Student: What does the starting design look like, and how does it sit on its target, a DsrE family protein from Pseudomonadota?

The target is: MIRTIAVLAALGLTGAAHAGPDDFSYGPVFDSYGRVADIPDAEALPADTVLRVAFDIAEGADPGEVSRRIDSAARFINMHARAGLEPMNVEVAIVLHGRAAWDVTKADWYAAHQDGAENANAELVAQLIDLGGVRFFVCGQTAAYYDITGDDLLPGVQMSLSAMTAHALLQQDGYTLNPF

The starting minibinder, 63 residues long, is: MLTPAEAELYKALRELRESIRSQGMSEAEFDRRIQAIFREARAAGVDISDRAPLIYEDLKAEL

The two are predicted to dock like this:
């Protein structure tokens, strides 16, 4: 509870109202991803709140760039930890299809299909799994279309029969769909 | 901001939760495993005093 006063210490840094790009910062879970603002006017969340959400991501990032859509999961985790939720109680899954599947491929596959670029998402994906407990699913229909095998996926990324299959199983397991 | 020790704590807790959800677990085994996780976290310098009771009850409710 009182650490949430650490939020209070962060409050000491913010001006009265404001907001703007300078009020966004990283942390507490991820240092280099998931910039978020404190929202003092937001309705408080009960400390025992449990969130289980699935992100649906179809759009790929530009070659060599971090996906803003994948980064949104880091933002979700950072903002709820900052708001006082126990990180164990924020459960995130990401279902990728379309060109988004390319963003979770290993360096060899990615470079071969993105003109030699490095996959800037590899570190983000590793941190989301290792620090955030995020579950990643790739649509197997998409993977078949682009000749992506399970061995081509970044460590910890799972191959599903399809994105529809992954979403159905997640919803049956209590995940709500994040519509954005 | 998560230190390596904090990351390891949450990883172990998530693995314990997955074991409970997929296979079930007796209360005695749960107690042994979660107390070992808390001991390792404390030995690594993580101050878990305020959070441990809440984490314990939340996971115990999954049994």
């Amino acid at each position: 509870m009182i650490r949430t006063i650490a939020v209070l210490a962060a409050l000491g840094l913010t001006g009265a109202a404001h907001a703007g790009p300078d009020d966004f910062s990283y942390g507490p879970v991820f240092d280099s991803y998931g910039r978020v603002a404190d929202i003092p006017d937001a309705e408080a969340l009960p400390a025992d709140t449990v969130l289980r959400v699935a992100f649906d991501i179809a759009e790929g990032a530009d070659p060599g760039e971090v996906s803003r859509r994948i980064d949104s999961a880091a933002r979700f985790i950072n903002m709820h930890a900052r708001a006082g939720l126990e990180p164990m109680n924020v459960e995130v899954a990401i279902v990728l299809h379309g060109r988004a599947a390319w963003d979770v491929t290993k360096a060899d596959w990615y470079a071969a299909h993105q003109d030699g670029a490095e996959n800037a998402n590899a570190e983000l994906v590793a941190q989301l799994i290792d620090l955030g407990g995020v579950r990643f699913f790739v649509c197997g229909q998409t993977a078949a279309y682009y000749d992506i095998t399970g061995d081509d996926l970044l460590p910890g990324v799972q191959m599903s029969l399809s994105a529809m299959t992954a979403h159905a199983l997640l919803q049956q397991d209590g995940y709500t769909l994040n519509p954005f | 901001m998560l230190t390596p020790a904090e990351a390891e704590l949450y990883k172990a807790l998530r693995e314990l939760r997955e074991s409970i959800r997929s296979q079930g677990m007796s209360e005695a085994e749960f107690d042994r495993r979660i107390q070992a996780i808390f001991r390792e976290a404390r030995a690594a310098g993580v101050d878990i005093s305020d959070r441990a009771p809440l984490i314990y009850e939340d996971l115990k409710a999954e049994l």

Tutor: Every structure and every effect on binding here is computed rather than measured. The binder's Tyr10, Leu13, Arg14 and Arg17 in helix 1, with Leu59 in helix 3, gather around the target's Met88. Beside this patch, binder Arg17 and Arg21 form salt bridges with target Glu91, while the binder's N-terminal loop lies along the target's Pro28, Val29 and Asp31. This is our working design, the reference for each candidate until one replaces it.

Student: What happens with valine in place of the binder's Leu13, glutamate in place of Arg14 and tyrosine in place of Ile55?

Tutor: That candidate comes out far behind in the prediction, with no reliable placement on the target. The original residues touched the target's Met88, Gly132, Gly133 and Glu86. A shorter side chain, a reversed charge or a bulky ring could each spoil that fit.

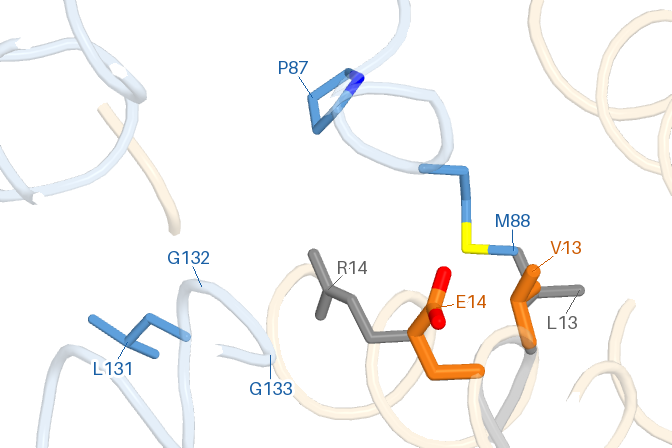
Glutamate in place of Arg14 and valine in place of Leu13 are overlaid on the earlier pose, old side chains gray and new ones orange, with target Met88 and Gly132 in blue. Dashes in these pictures mark polar contacts in a single prediction; only those that persist from model to model count as bonds in the text.

Student: And lysine in place of both Arg17 and Arg21, with valine in place of Ile55?

Tutor: The prediction puts it far behind, and its pose is uncertain. Both arginines paired with target Glu91, and the isoleucine rested against target Glu86. Lysine keeps the charge but lacks arginine's flat, hydrogen-bonding guanidinium group, which may matter, though the valine could also be responsible.

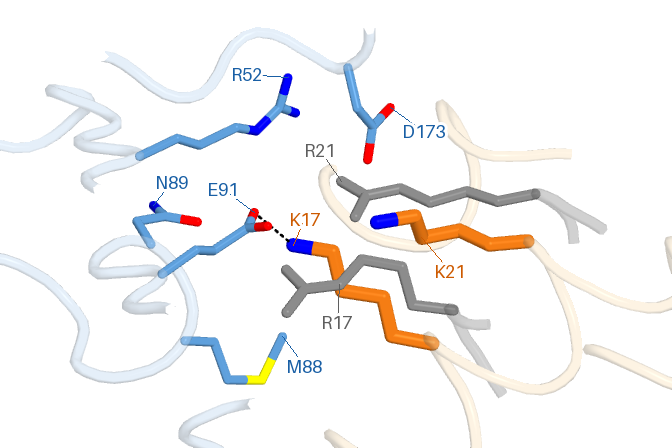
Lysines in place of Arg17 and Arg21 appear with target Arg52, Met88 and Glu91.

Student: What about valine in place of Ala7?

Tutor: It comes out level, so the working design stays. This helix 1 position goes from grazing target Leu131 to resting against it. Meanwhile binder Met1 loses its hydrogen bond to target Asp31, and binder Arg14 its contact with target Met88, perhaps offsetting the gain.

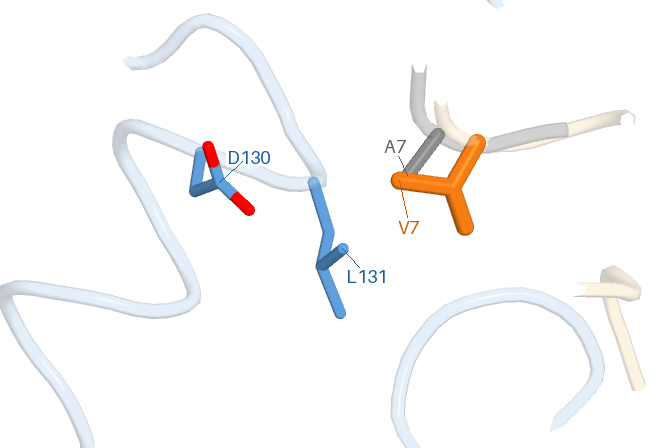
Valine in place of Ala7 is shown beside target Asp130 and Leu131.

Student: Suppose we have serine in place of Met1, histidine in place of Leu13 and lysine in place of Arg21?

Tutor: This falls far behind in the prediction and finds no dependable pose. The old side chains met the target's Asp31, Met88 and Glu91, respectively. Polar histidine may suit the greasy methionine less than leucine does, but its effect is not isolated.

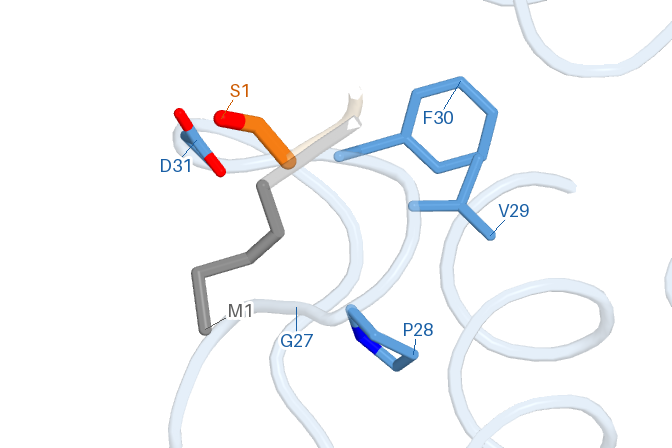
Serine in place of Met1 is overlaid on the earlier pose near target Pro28 and Asp31.

Student: How does glycine in place of Ala12 fare?

Tutor: About even, and it is not kept. Neither residue makes lasting contact with the target from this spot in helix 1. Binder Met1 loses its hydrogen bond to target Asp31, which suggests that bond is dispensable.

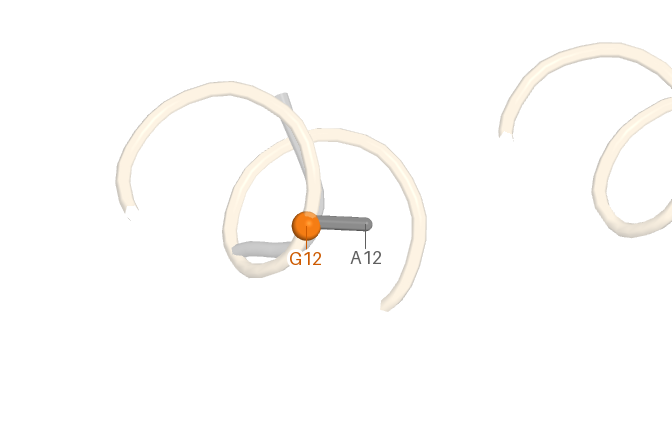
Glycine in place of Ala12 is shown with no target residue nearby.

Student: What of valine in place of Leu2, isoleucine in place of Tyr10 and glutamine in place of Arg14?

Tutor: They come out far behind, without a trustworthy predicted pose. The leucine lay against target Val29, the tyrosine hydrogen-bonded to target Glu86, and the arginine to the backbone of target Gly132. Isoleucine has no hydroxyl to offer, which is one plausible cost among several.

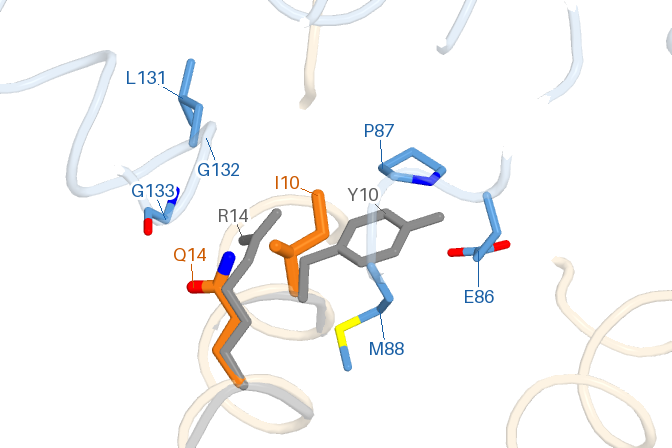
Isoleucine in place of Tyr10 and glutamine in place of Arg14 are overlaid on the earlier pose near target Glu86, Met88 and Gly132.

Student: And glutamine in place of Asp58?

Tutor: It comes out ahead in the prediction and becomes the working design. From helix 3, the aspartate hydrogen-bonded to target Asn89, whereas glutamine bonds to the backbone of target Asp48. A longer, neutral amide can donate to a backbone carbonyl and probably sits more comfortably near an acidic residue. The gain comes although binder Met1 loses its bond to target Asp31 and binder Arg14 leaves target Met88.

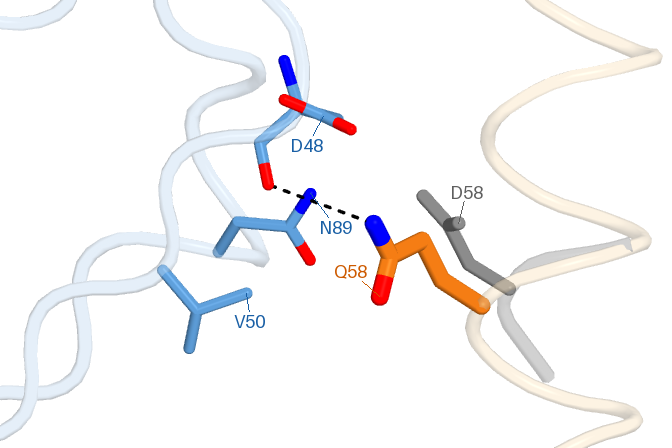
Glutamine in place of Asp58 appears with target Asp48, Val50 and Asn89.

Student: What follows from aspartate in place of Tyr10, glutamate in place of Gln58 and arginine in place of Lys60?

Tutor: The candidate trails far behind in the prediction and cannot be placed with confidence. It removes the ring that covered target Pro87 and Met88, and adds negative charges at positions that faced target Glu86 and Asp48, so repulsion is plausible. The lysine had no stable contact.

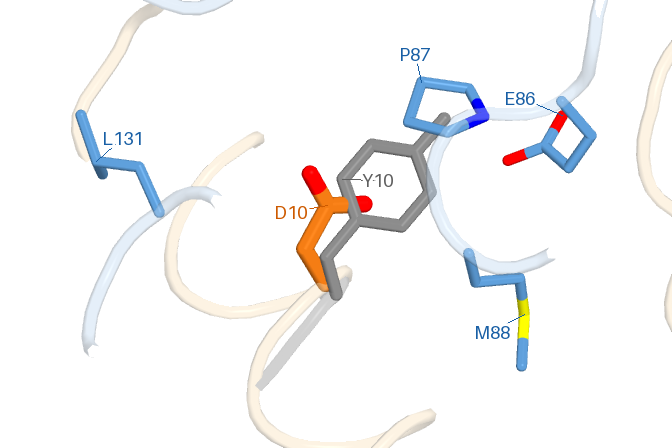
Aspartate in place of Tyr10 is overlaid on the earlier pose near target Glu86, Pro87 and Met88.

Student: How about tyrosine in place of Arg17?

Tutor: That substitution alone puts the design far behind, with no convincing predicted pose. The arginine formed a salt bridge with target Glu91 and a hydrogen bond to the backbone of target Met88. A rigid, uncharged ring presumably cannot fill both roles.

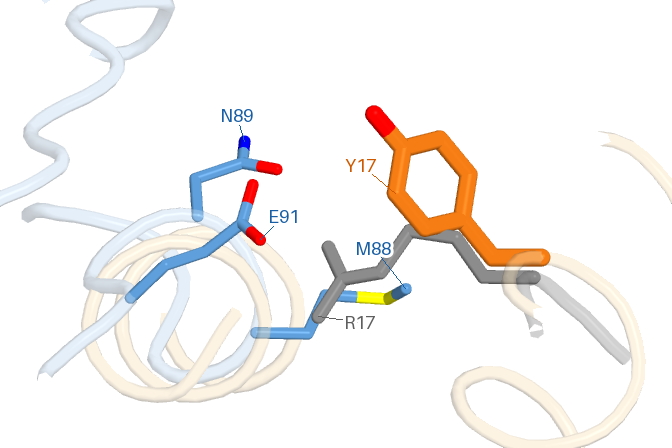
Tyrosine in place of Arg17 is overlaid on the earlier pose near target Met88, Asn89 and Glu91.

Student: Now valine in place of Ala7, arginine in place of Glu18 and glutamate in place of Ser19?

Tutor: The prediction has it level, so none is carried forward. Valine again meets target Leu131, while the other two positions stay out of the interface. Binder Lys11 gains a salt bridge with target Asp130, and binder Met1 touches target Pro28 and Phe30, yet these additions bring no clear benefit.

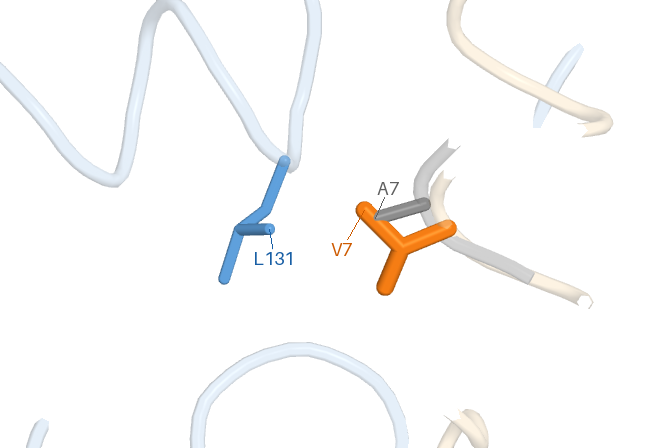
Valine in place of Ala7 is shown with target Leu131.

Student: What does phenylalanine in place of Leu9 do?

Tutor: It comes out even and is set aside. Neither side chain engages the target steadily. Elsewhere, binder Arg51 and Leu54 pick up contacts with target Glu86 and Ala47, respectively, while binder Tyr10 stops packing against that glutamate.

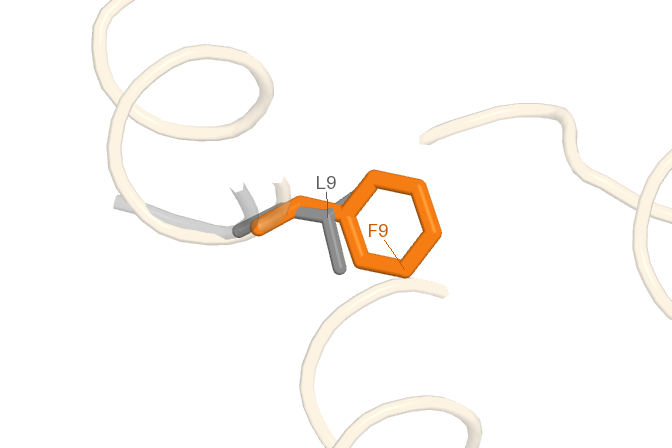
Phenylalanine in place of Leu9 is shown with no target residue nearby.

Student: And glutamine in place of Leu54?

Tutor: Level again, leaving the working design unchanged. In helix 3, leucine's contact with target Asp48 gives way to a hydrogen bond to the backbone of target Ala47, and binder Tyr10 loses its packing against target Glu86. This position seems to accept polar and nonpolar residues alike.

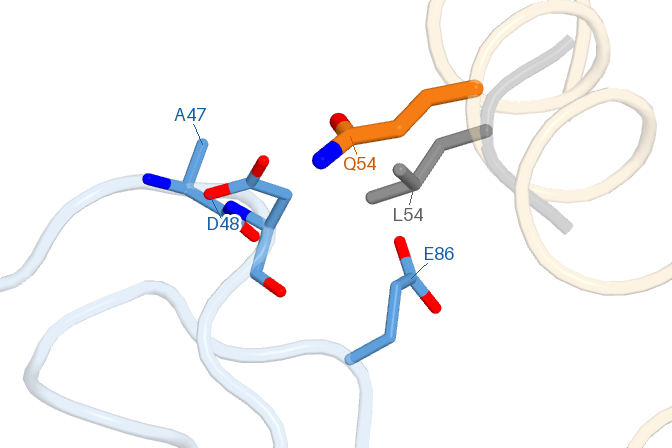
Glutamine in place of Leu54 appears with target Ala47, Asp48 and Glu86.

Student: What about glutamate in place of both Leu2 and Arg21, with asparagine in place of Arg14?

Tutor: It lands far behind in the prediction, its pose unresolved. Binder Arg21 sat near the target's like-charged Arg52, but it also paired with target Glu91, which a glutamate would probably repel. The other substitutions may disturb packing on target Val29, Gly132 and Gly133.

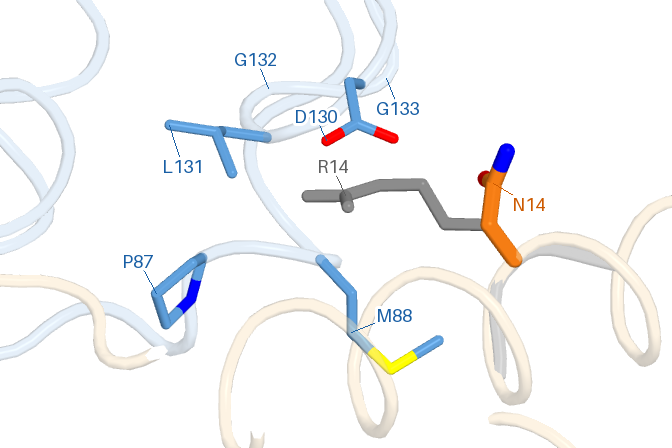
Asparagine in place of Arg14 is overlaid on the earlier pose near target Leu131, Gly132 and Gly133.

Student: Suppose there is lysine in place of both Leu13 and Arg51, and phenylalanine in place of Leu59?

Tutor: That comes out far behind, with no secure placement predicted. Both leucines pressed against target Met88, while the arginine only brushed target Glu86. A charge or a larger ring beside the methionine could disrupt this nonpolar patch, though the effects cannot be separated.

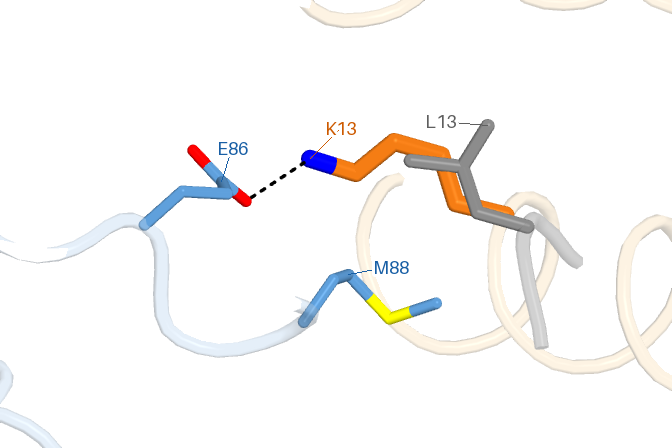
Lysine in place of Leu13 is shown with target Glu86 and Met88.

Student: How do phenylalanine in place of Leu54, lysine in place of Tyr56 and aspartate in place of Glu57 fare?

Tutor: They draw level with the working design and are not adopted. The ring keeps leucine's contact with target Asp48 and reaches target Ala47 too, and binder Met1 regains its bond to target Asp31. The other two positions make no lasting contact, which may explain their tolerance.

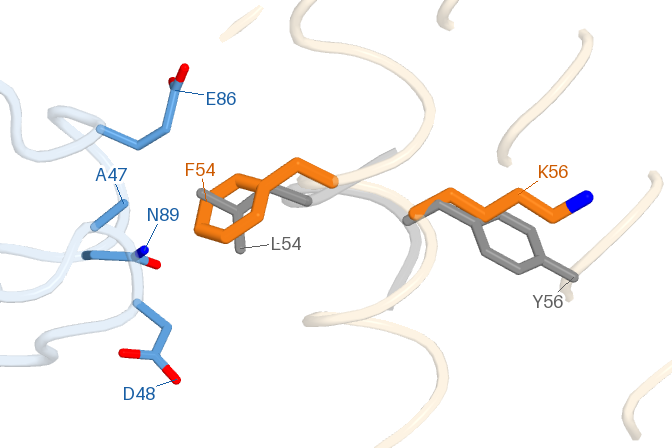
Phenylalanine in place of Leu54 and lysine in place of Tyr56 appear with target Ala47 and Asp48.

Student: And tyrosine in place of Ala7, glycine in place of Arg21 and serine in place of Ile55?

Tutor: The prediction leaves this far behind, lacking a reliable pose. Glycine cannot make the salt bridge to target Glu91, and serine offers little of isoleucine's surface to target Glu86 and Met88. Tyrosine might also crowd target Leu131.

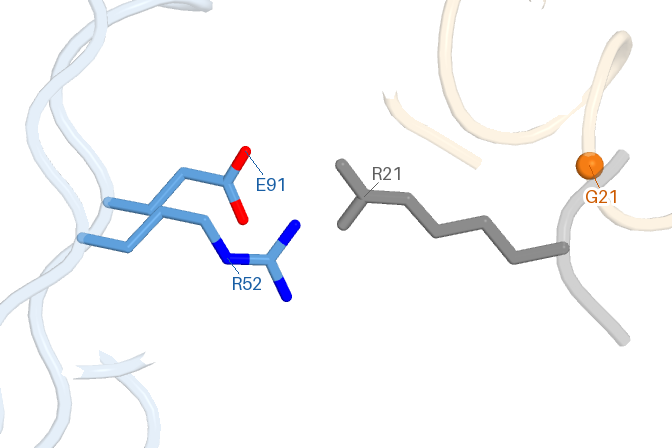
Glycine in place of Arg21 is shown with target Arg52 and Glu91.

Student: What happens with isoleucine in place of Arg14?

Tutor: It comes out behind. Isoleucine touches target Leu131 and Gly133, but cannot supply arginine's hydrogen bond to that leucine's backbone. Binder Met1 and Lys11 gain contacts, while binder Gln58 loses its bond to target Asp48, and binder Tyr10 and Leu59 lose packing on target Glu86 and Met88, respectively. The arginine may therefore help seat the whole binder.

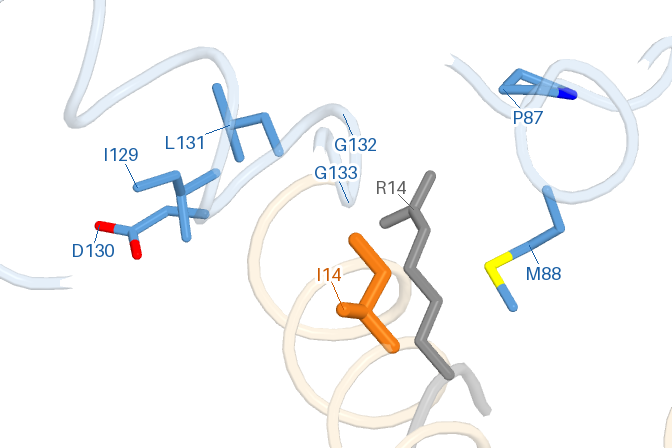
Isoleucine in place of Arg14 appears with target Leu131, Gly132 and Gly133.

Student: What about phenylalanine in place of Leu9, threonine in place of Gln23 and glycine in place of Ala44?

Tutor: This comes out far ahead in the prediction, and all three are kept. None of these positions, in helices 1 and 2, touches the target steadily before or after. Binder Arg17 gains a hydrogen bond to target Asn89 while losing its packing on target Met88 and Glu91. Binder Arg51 settles against target Glu86, and binder Gln58 takes over from Leu54 in packing against target Asp48. An indirect adjustment of the helices is possible, but the contacts do not explain so large a gain. The phenylalanine alone was level, and no single substitution can take the credit.

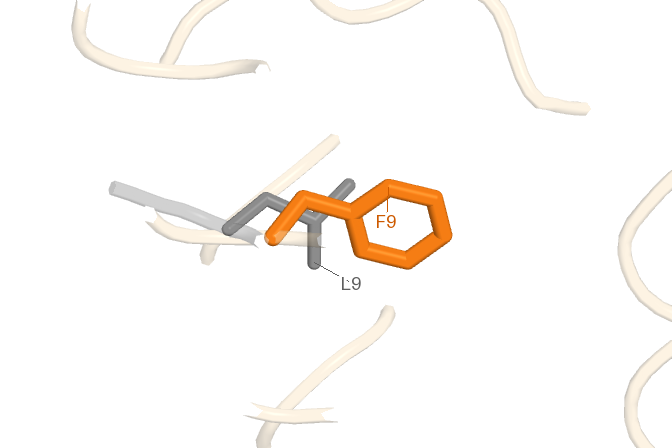
Phenylalanine in place of Leu9 is shown with no target residue close enough to draw.

Student: So which design is best overall?

Tutor: That one, which comes out far ahead of the start in the prediction and has a confidently modelled interface. It carries Phe9, Thr23, Gly44 and Gln58.

Its sequence is: MLTPAEAEFYKALRELRESIRSTGMSEAEFDRRIQAIFREARAGGVDISDRAPLIYEQLKAEL

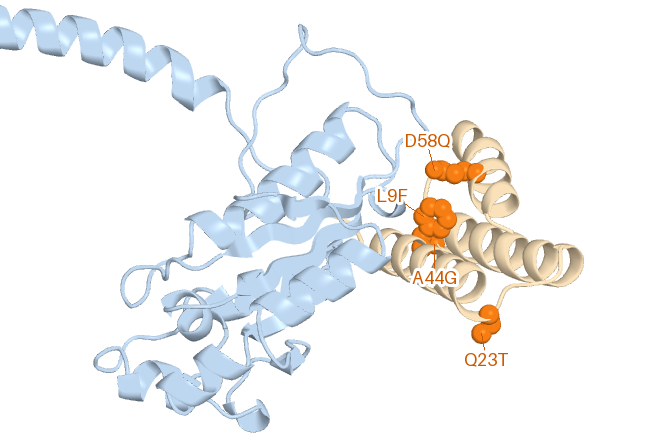
The whole final complex shows the target in pale blue and the binder in pale orange, with side chains that differ from the start as orange spheres.

Student: What does this target want from a binder?

Tutor: The predictions favor a nonpolar cradle for the target's Met88, built from binder Tyr10, Leu13, Ile55 and Leu59, with hydrogen-bond donors around it. Binder Arg17 and Arg21 pair with target Glu91, binder Tyr10 and Arg51 engage target Glu86, and binder Arg14 reaches the target backbone at Leu131 and Gly132. Binder Leu2 adds backbone hydrogen bonds to target Pro28 and Val29.

The clearest evidence, from single substitutions, supports arginine at binder positions 14 and 17, and neutral glutamine over aspartate at 58. The combined substitutions suggest, less certainly, avoiding polar or charged replacements in the cradle and acidic residues facing the target's carboxylates. Extra contacts at binder positions 7 and 54 bring little predicted benefit, whereas substitutions outside the interface can, in combination, bring a great deal.